Target: a LuxR family transcriptional regulator from Pseudomonas.

Target sequence: MPHTLLPHIGRAIASIGSGHFSSLFHTLIDKQLAVDATHLSSLPQPWQSPPASEVPVFNETVTSSRGTLLLSDSIHLYPVQASESFSCKITVFRALPAQAFSPSERRQLSDITPLLFSILEKHVNALQLAMPSSELRKTESLEERFQERLRETGLSLSERETQVCLGLLAGHTALEQAERLMLKVNTVGSYQRRAAIKLGISGRNSLMRWMYASSEGVFSAC

Starting binder sequence: MSREEKEELLEQAYGARSAMRGAAEIDEDGNLVFSETMRRLYDENEDKMDEFLDELEDDDDDDDDD

Computed backbone of the complex, before any changes:
């Protein structure tokens, strides 16, 4: 019995980060106890990104059967130890006419639940590392990249100069920035000019190029 | 079994060890704490790793420390 499960563990681990993971992970669970579907999800922690992100990092359902699934039972699994970056969840389902999960079957799954979450979290981490930075939350990603670039170059901006650069990156006009910052439009223009001189840029396009200049990649047209 | 197949299975076994260690609790003495099921899986995986390591050493050369 244990040697039967190890090959499925190994295959699931070998598929981490790939498109085959969910089906192999479902197969691993199905070898432990018969299930008709497995739902896997991971969301960013709600305190990680105010306002809270509602976009899942990973959300897939794998079914063993074709067509509509009429449920007879489900088991919701929760991690023993919460990840600081994301919240994972595993749900397994049985469809009619199969009987509900027995207490013995629930115990069998519970015995390997910590392992299941350890594997799933490795997969979610691998997906996050493979994500291009442009697919992350844009406002926070741009602001973080801007601050990192300032650190890399050793340049410093005043609070107002920083605010107007961030507004420019967000695509705000000088008028929109003036309203947001409760400044006159000419005052926003003055801060933009002073920041431009300090950074050696001339506008939004050159600011974007400046932010990514240390990378070998080209600025994407999309 | 080919050498490439043994190396692939060994790599999978290292990955399984890592996942099982991540799933374990650690007691006050630093020992891994597993359920009965997880302990059996862990020990079997360690045994398979030892078997594959011995087989790979034999394939490369016959010199372990004679």
């Amino acid at each position: 019995m244990p040697h039967t499960l190890l090959p499925h563990i190994g295959r699931a681990i070998a598929s981490i980060g790939s498109g085959h993971f969910s089906s192999l992970f479902h197969t691993l669970i199905d070898k432990q106890l018969a299930v008709d579907a497995t739902h896997l999800s991971s969301l960013p922690q709600p305190w990680q990104s105010p306002p809270a992100s509602e976009v899942p990092v990973f959300n897939e359902t794998v079914t063993s059967s074709r067509g509509t699934l009429l449920l007879s039972d489900s088991i919701h699994l929760y991690p023993v130890q919460a990840s600081e970056s994301f919240s994972c969840k595993i749900t397994v389902f049985r469809a009619l006419p199969a009987q509900a999960f027995s207490p013995s079957e629930r115990r069998q799954l519970s015995d390997i639940t910590p392992l299941l979450f350890s594997i799933l979290e490795k997969h979610v981490n691998a997906l996050q590392l493979a994500m291009p930075s442009s697919e992350l939350r844009k406002t926070e990603s741009l602001e973080e990249r801007f601050q990192e670039r300032l650190r890399e170059t050793g340049l410093s901006l005043s609070e107002r100069e920083t605010q107007v650069c961030l507004g420019l990156l967000a695509g705000h006009t000088a008028l929109e920035q003036a309203e947001r910052l409760m400044l006159k439009v000419n005052t926003v223009g003055s801060y933009q000019r002073r920041a431009a001189i300090k950074l050696g840029i001339s506008g939004r396009n050159s600011l974007m190029r400046w932010m990514y200049a240390s990378s070998e990649g080209v600025f994407s047209a999309c | 079994m080919s050498r490439e197949e043994k190396e692939e299975l060994l790599e999978q076994a290292y990955g399984a060890r890592s996942a099982m260690r991540g799933a374990a609790e650690i007691d006050e003495d630093g020992n891994l704490v597993f359920s009965e099921t997880m302990r059996r899986l862990y020990d079997e995986n360690e045994d398979k790793m030892d078997e594959f390591l011995d087989e790979l050493e034999d394939d490369d050369d016959d010199d372990d420390d004679d």

All structures and outcomes below are computed predictions, and none has been tested experimentally.

## Candidate 1: M38K and N45W

Both substitutions fell in the second helix of the starting design, the initial reference. Binder Met38 had rested against target Leu115, and binder Asn45 against target Leu6. The pair was predicted to be strongly affinity-reducing. No reliable bound arrangement emerged. A charge beside one leucine or a bulky ring beside the other could have been responsible.

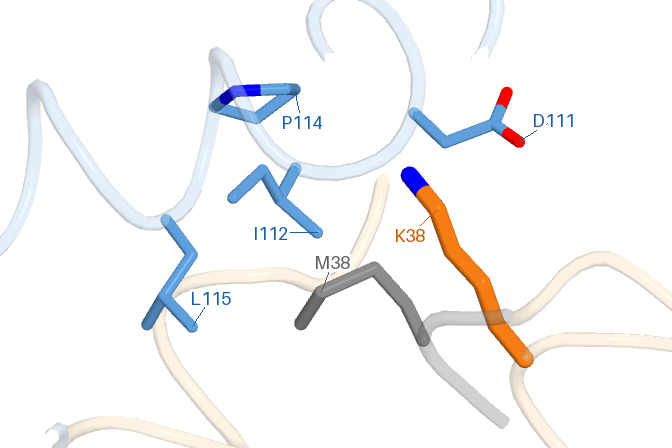
M38K laid onto the reference pose near target Ile112, Pro114 and Leu115, with the old side chain gray, the new one orange and target residues blue. Here and below, any dashes link polar atoms that lie close in one sampled model; the description keeps to bonds found in a majority of the models.

## Candidate 2: S18R and L41F

Binder Ser18, in the first helix, had hydrogen-bonded to target Lys122, while binder Leu41, in the second, lay against target Leu5 and Leu6. With S18R and L41F, the modelled complex seemed far more loosely bound. Its geometry was uncertain. Arginine may have repelled the lysine, or phenylalanine may have crowded the leucines.

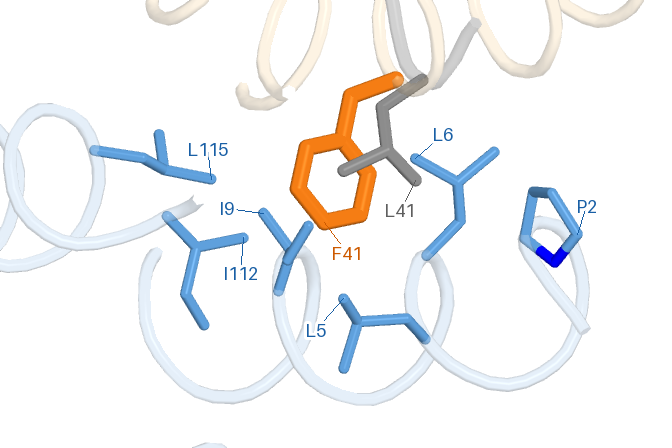
L41F overlaid on the reference pose, with target Leu5, Leu6 and Ile9.

## Candidate 3: A19V and M20I

In the binder's first helix, Ala19 had made a backbone hydrogen bond to target Ser118, and Met20 had grazed target Leu6, Ile9 and Leu115. Predicted binding deteriorated against the reference. The binder could not be placed with confidence. Both new side chains branch close to the backbone, which may have been awkward in this helix as it then sat.

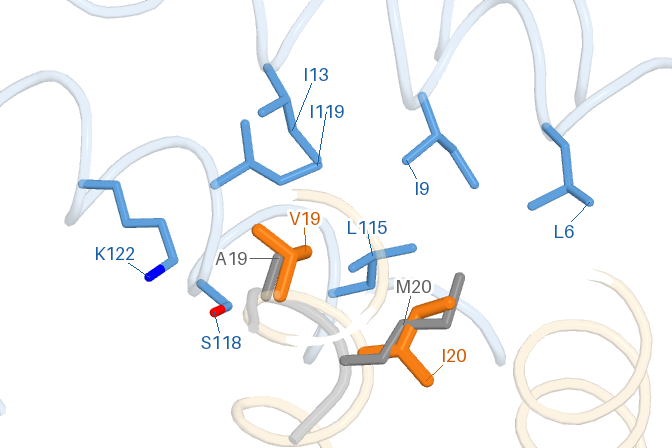
A19V and M20I overlaid on the reference pose, with target Ile9, Leu115 and Ser118.

## Candidate 4: A19V

This candidate changed only binder Ala19, the backbone partner of target Ser118. With A19V, the binder was expected to bind less tightly. Again there was no dependable pose, so valine alone was enough to cause a loss in this background. A backbone hydrogen bond does not require alanine, which suggested a problem with fitting the larger side chain into the starting arrangement.

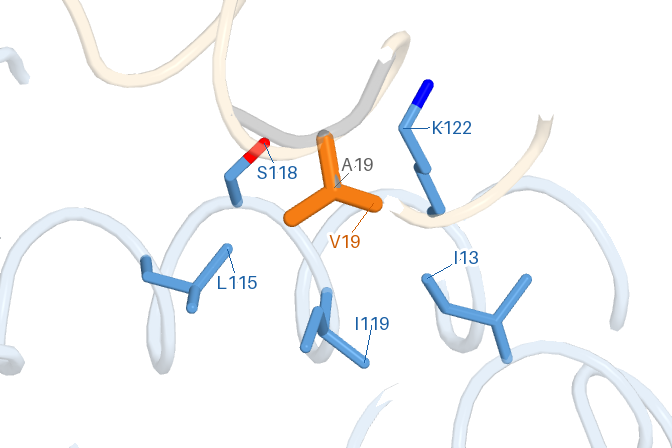
A19V overlaid on the reference pose, with target Ile13, Ser118, Ile119 and Lys122.

## Candidate 5: A23L and E44F

Binder Ala23, in the first helix, had sat against target Pro114, and binder Glu44, in the second, against target Leu6. These substitutions were computed to reduce affinity sharply. The docking became unreliable. Both added hydrophobic bulk where contact already existed, and either site may have lacked room for it.

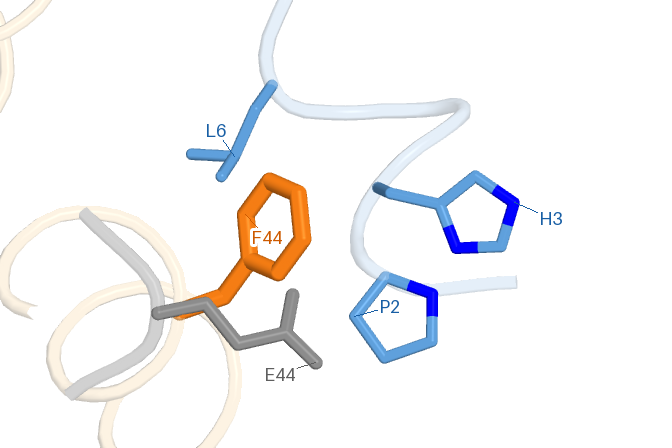
E44F overlaid on the reference pose, with target Pro2, His3 and Leu6.

## Candidate 6: M38Q and L41M

Binder Met38 had touched target Leu115, and binder Leu41, a helical turn away, had touched target Leu5 and Leu6. With M38Q and L41M, the predicted complex looked much looser. No trustworthy contacts could be read from it. Glutamine brought a polar amide to a greasy surface and methionine gave up leucine's branched shape; either could have weakened the packing.

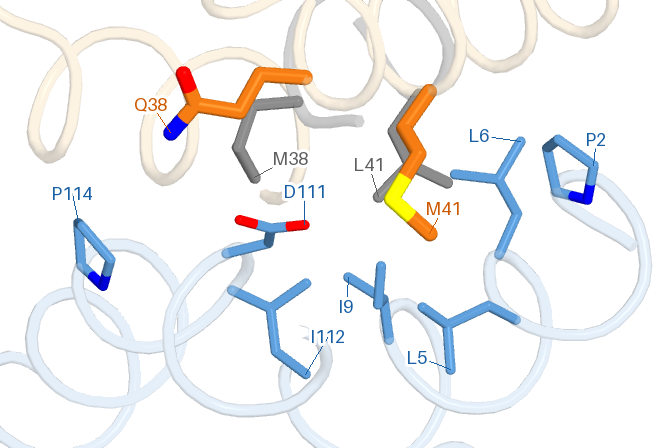
L41M and M38Q overlaid on the reference pose, with target Leu5, Leu6, Ile112 and Pro114.

## Candidate 7: M38N and R40T

In the binder's second helix, Met38 had met target Leu115, whereas Arg40 had no lasting partner on the target. Modelled binding fell far below that of the reference. The binder had no well-defined placement. Every polar replacement of Met38 had now accompanied a large loss, suggesting a need for hydrophobic contact there, although none was tested alone.

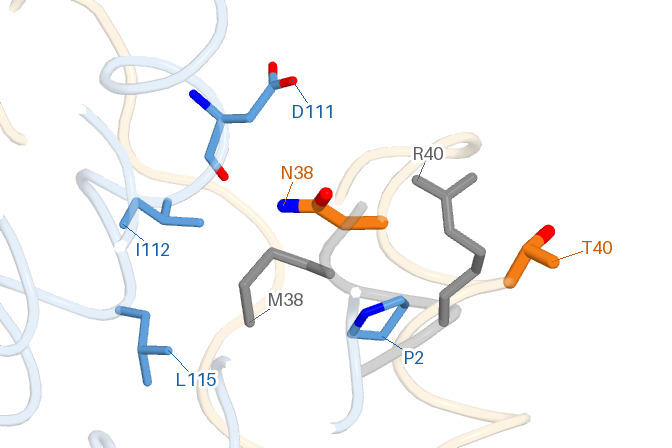
M38N and R40T overlaid on the reference pose, with target Asp111, Ile112 and Leu115.

## Candidate 8: S18A

This substitution removed the hydroxyl of binder Ser18, which had hydrogen-bonded to target Lys122. The binder was expected to hold the target less tightly. Its position could not be resolved reliably. Alanine has no polar side-chain group, so the starting arrangement may have depended on that bond.

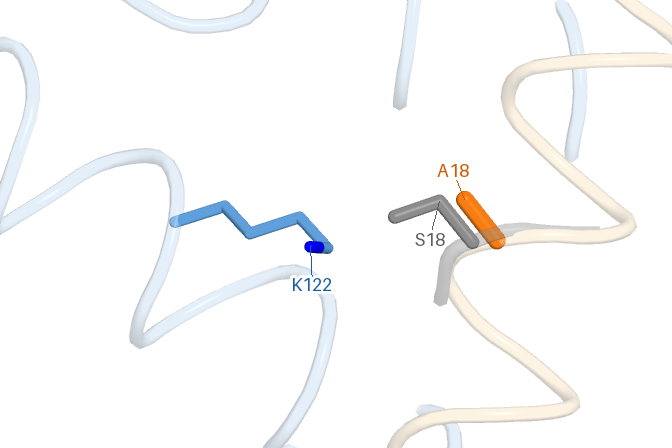
S18A shown with target Lys122.

## Candidate 9: M20R

Binder Met20 had been at the edge of contact with target Leu6, Ile9 and Leu115. M20R was predicted to be strongly affinity-reducing. It yielded no credible pose. The likely reason was the cost of bringing a charged group into hydrophobic surroundings, even at a position that had made little contact.

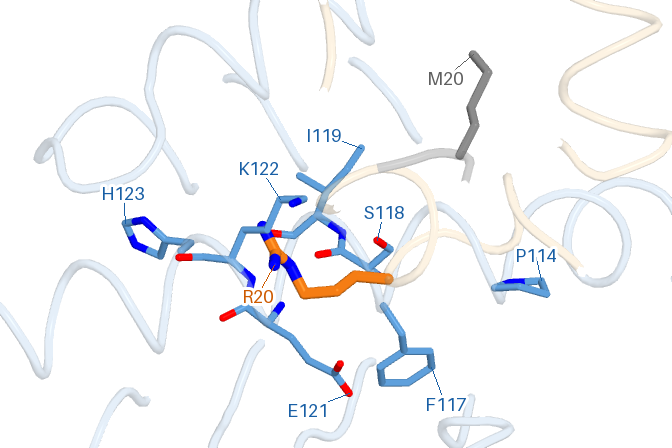
M20R overlaid on the reference pose, with target Pro114, Ser118 and Lys122.

## Candidate 10: T37V

Binder Thr37, in the second helix, had both touched and hydrogen-bonded to target Asp111. With T37V, the modelled complex seemed more tightly bound, and this candidate became the reference.

Valine, similar in shape but lacking the hydroxyl, kept the contact without the hydrogen bond. The binder also moved: its Glu7 formed a salt bridge with target Arg204, and its Leu53 settled against target Met208 and Arg209. The gain probably came from this repositioning, since the local change offered no obvious advantage.

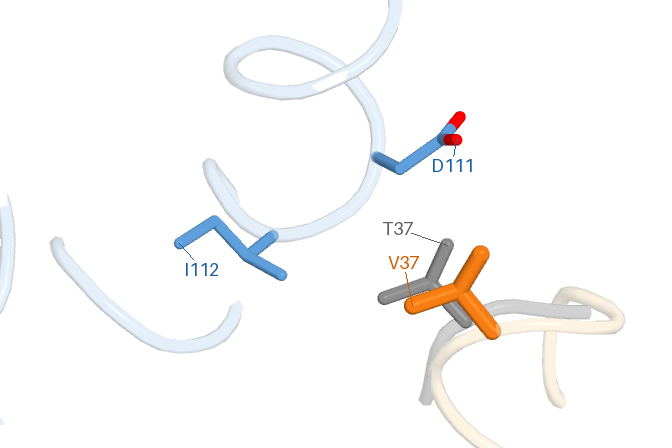
T37V with target Asp111 and Ile112, the old binder laid onto the new pose.

## Candidate 11: Q12N and A19H

In the binder's first helix, Gln12 had lain against target Gly10 and Ala14. Binder Ala19 had its backbone bond to target Ser118 and now also touched target Lys122. Predicted binding deteriorated greatly relative to the reference. No convincing complex resulted. Asparagine may have been too short to keep glutamine's contacts, or the histidine ring too large and polar for its site.

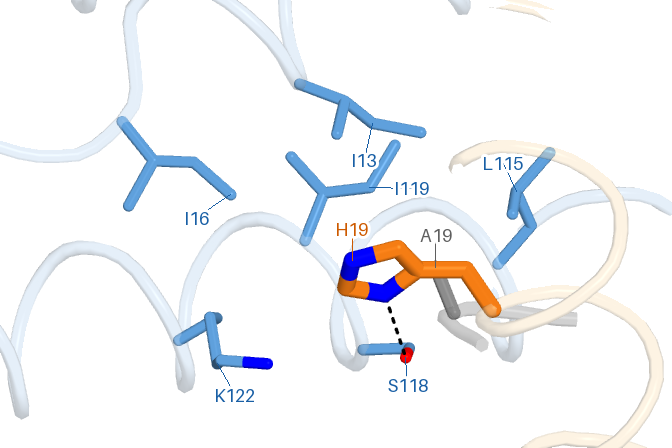
A19H shown with target Ile13, Ser118, Ile119 and Lys122.

## Candidate 12: G15E and E44Y

Binder Gly15, in the first helix, had only brushed target Ile13, while binder Glu44 lay against target His3 and Leu6. With G15E and E44Y, the binder was expected to bind much less tightly. Its placement was unreliable. Glutamate may have crowded the isoleucine with a charged group. This was also the second large loss involving a ring at binder position 44, though neither ring was isolated.

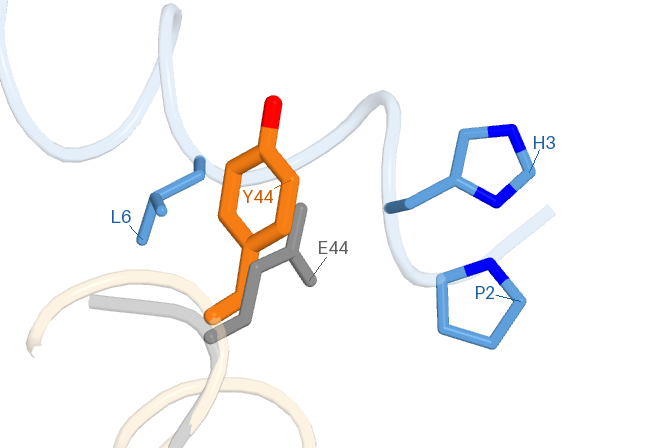
E44Y overlaid on the reference pose, with target Pro2, His3 and Leu6.

## Candidate 13: A16I and A19V

Binder Ala16 had scarcely reached target Ile9 and Ile13. One turn along, binder Ala19 touched target Lys122 and bonded through its backbone to target Ser118. The pair was predicted to be affinity-enhancing, and both substitutions joined T37V in the reference.

In an adjusted pose, binder Ile16 nestled against target Leu6, Ile9, Gly10 and Ile13. Binder Val19 kept alanine's interactions and added target Ile13 and Ile119. The extra hydrophobic packing apparently outweighed losing binder Gln12's contact with target Ala14 and binder Ser18's bond to target Lys122. Since A19V alone had been unfavorable in the starting design, its fit may have depended on A16I, T37V or both.

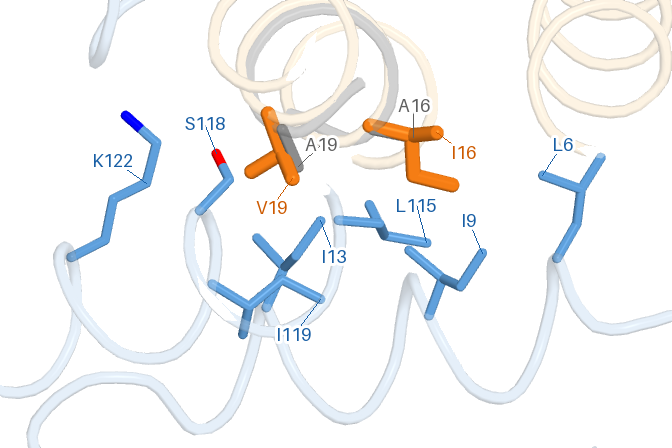
A19V and A16I with target Leu6, Ile9, Ile13 and Ile119, the old binder laid onto the new pose.

## Candidate 14: M20F and G22D

In the first helix, binder Met20 had made only glancing contact with target Leu115, as had binder Gly22 with target Ser118. With M20F and G22D, the computed complex appeared more tightly bound, and both were carried into the reference.

The binder shifted again. Its Phe20 lay against target Ile9 and Leu115, and its Asp22 formed a salt bridge with target Lys122. The ring plausibly suited a hydrophobic site where arginine had fared badly, while the acid complemented the lysine. Their individual contributions were not separated.

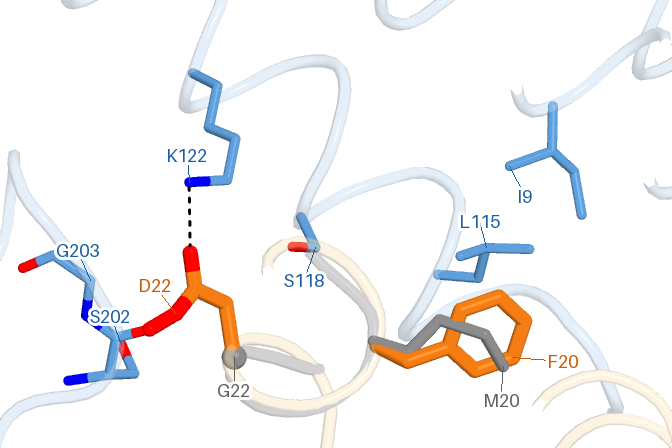
G22D and M20F with target Ile9, Leu115, Ser118 and Lys122, the old binder laid onto the new pose.

## Candidate 15: R21A

Binder Arg21, in the first helix, had no persistent contact with the target. With R21A, predicted binding weakened, and the reference was retained. Alanine made no stable contact either, but the pose changed and binder Ser35 came away from target Asp111. Arginine may have supported the arrangement indirectly; its own contacts did not explain the loss.

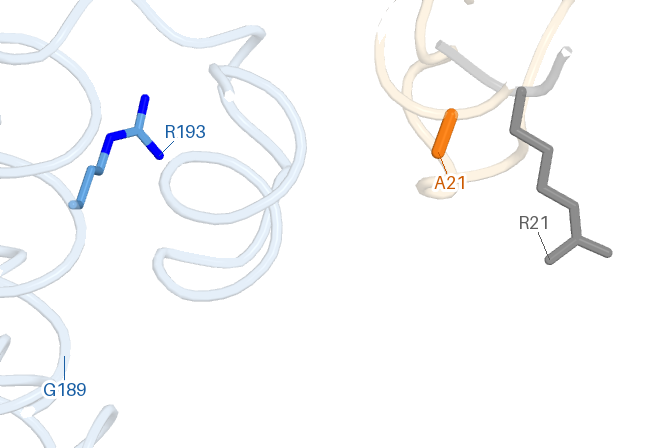
R21A shown with target Gly189 and Arg193.

## Candidate 16: S18D

Binder Ser18 by now only skimmed target Lys122. With S18D, the binder was expected to bind about as tightly as before, and the substitution was not kept. The pose shifted, but aspartate found no steady partner. Binder Asp22 had already paired with the lysine in the reference, perhaps leaving little for a second acid to add.

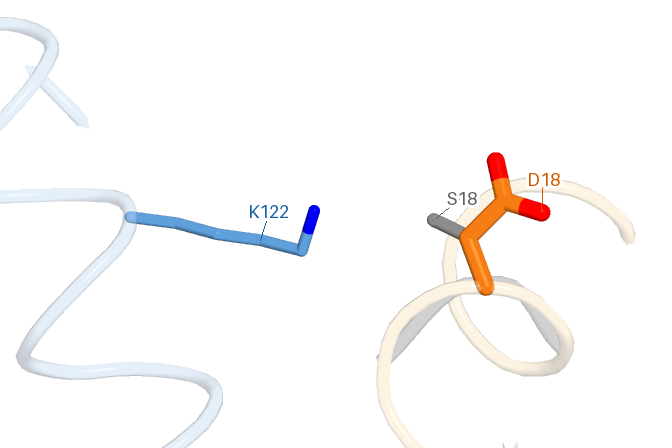
S18D shown with target Lys122.

## Candidate 17: S18Q

This candidate placed a longer, neutral side chain at binder Ser18, still only marginally in touch with target Lys122. S18Q was predicted to enhance affinity and entered the reference.

Glutamine itself made no lasting target contact. As the binder repositioned, its Tyr14 gained a hydrogen bond to target Arg145, and its Asp60 met target Gly203 and hydrogen-bonded to the backbone of target Ser206. The benefit seemed indirect, possibly reflecting glutamine's greater preference for helices.

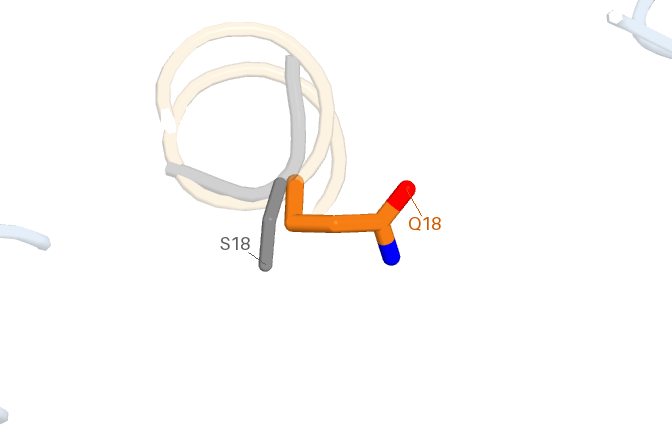
S18Q, with the old binder laid onto the new pose and no target residue close enough to be drawn.

## The resulting design

Candidate 17 was the best overall, combining A16I, S18Q, A19V, M20F, G22D and T37V. It was predicted to bind far better than the starting design, with a confidently modelled interface.

Final binder sequence: MSREEKEELLEQAYGIRQVFRDAAEIDEDGNLVFSEVMRRLYDENEDKMDEFLDELEDDDDDDDDD

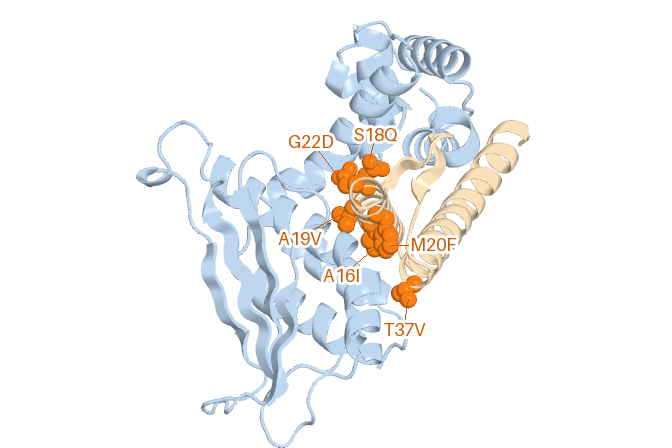
The final complex, with the target pale blue, the binder pale orange and side chains that differ from the start as orange spheres.

## What this target wants from a binder

The predictions favored hydrophobic side chains against the target surface formed by Leu5, Leu6, Ile9, Ile13, Leu115 and Ile119. The binder's first helix supplied Ile16, a compact Val19 in that company, and an aromatic Phe20. Its second helix supplied Met38 and Leu41, with Val37 beside target Asp111.

Around this core, the models favored complementary polar groups. Binder Asp22 paired with target Lys122, binder Glu7 with target Arg204, binder Asp54 and Glu57 with target Arg209, and binder Arg39 with target Glu216. Binder Tyr14 bonded to target Arg145, and binder Asp60 to target Asn205 and Ser206. Of these, only position 22 was varied. Binder Arg21, which finally bonded to target Ser214, appeared worth keeping, as did glutamine at binder position 18. Binder Arg3 remained near target Arg204, a possible repulsion that went untested.

The predictions disfavored arginine at binder position 20 and alanine at 21. On evidence from paired substitutions only, they also argued against polar residues at binder position 38, replacing Leu41, histidine at 19, glutamate at 15, and added bulk at 23, 44 or 45. Every predicted gain came with a change in pose, so substitutions were best judged in the current background and across the whole interface.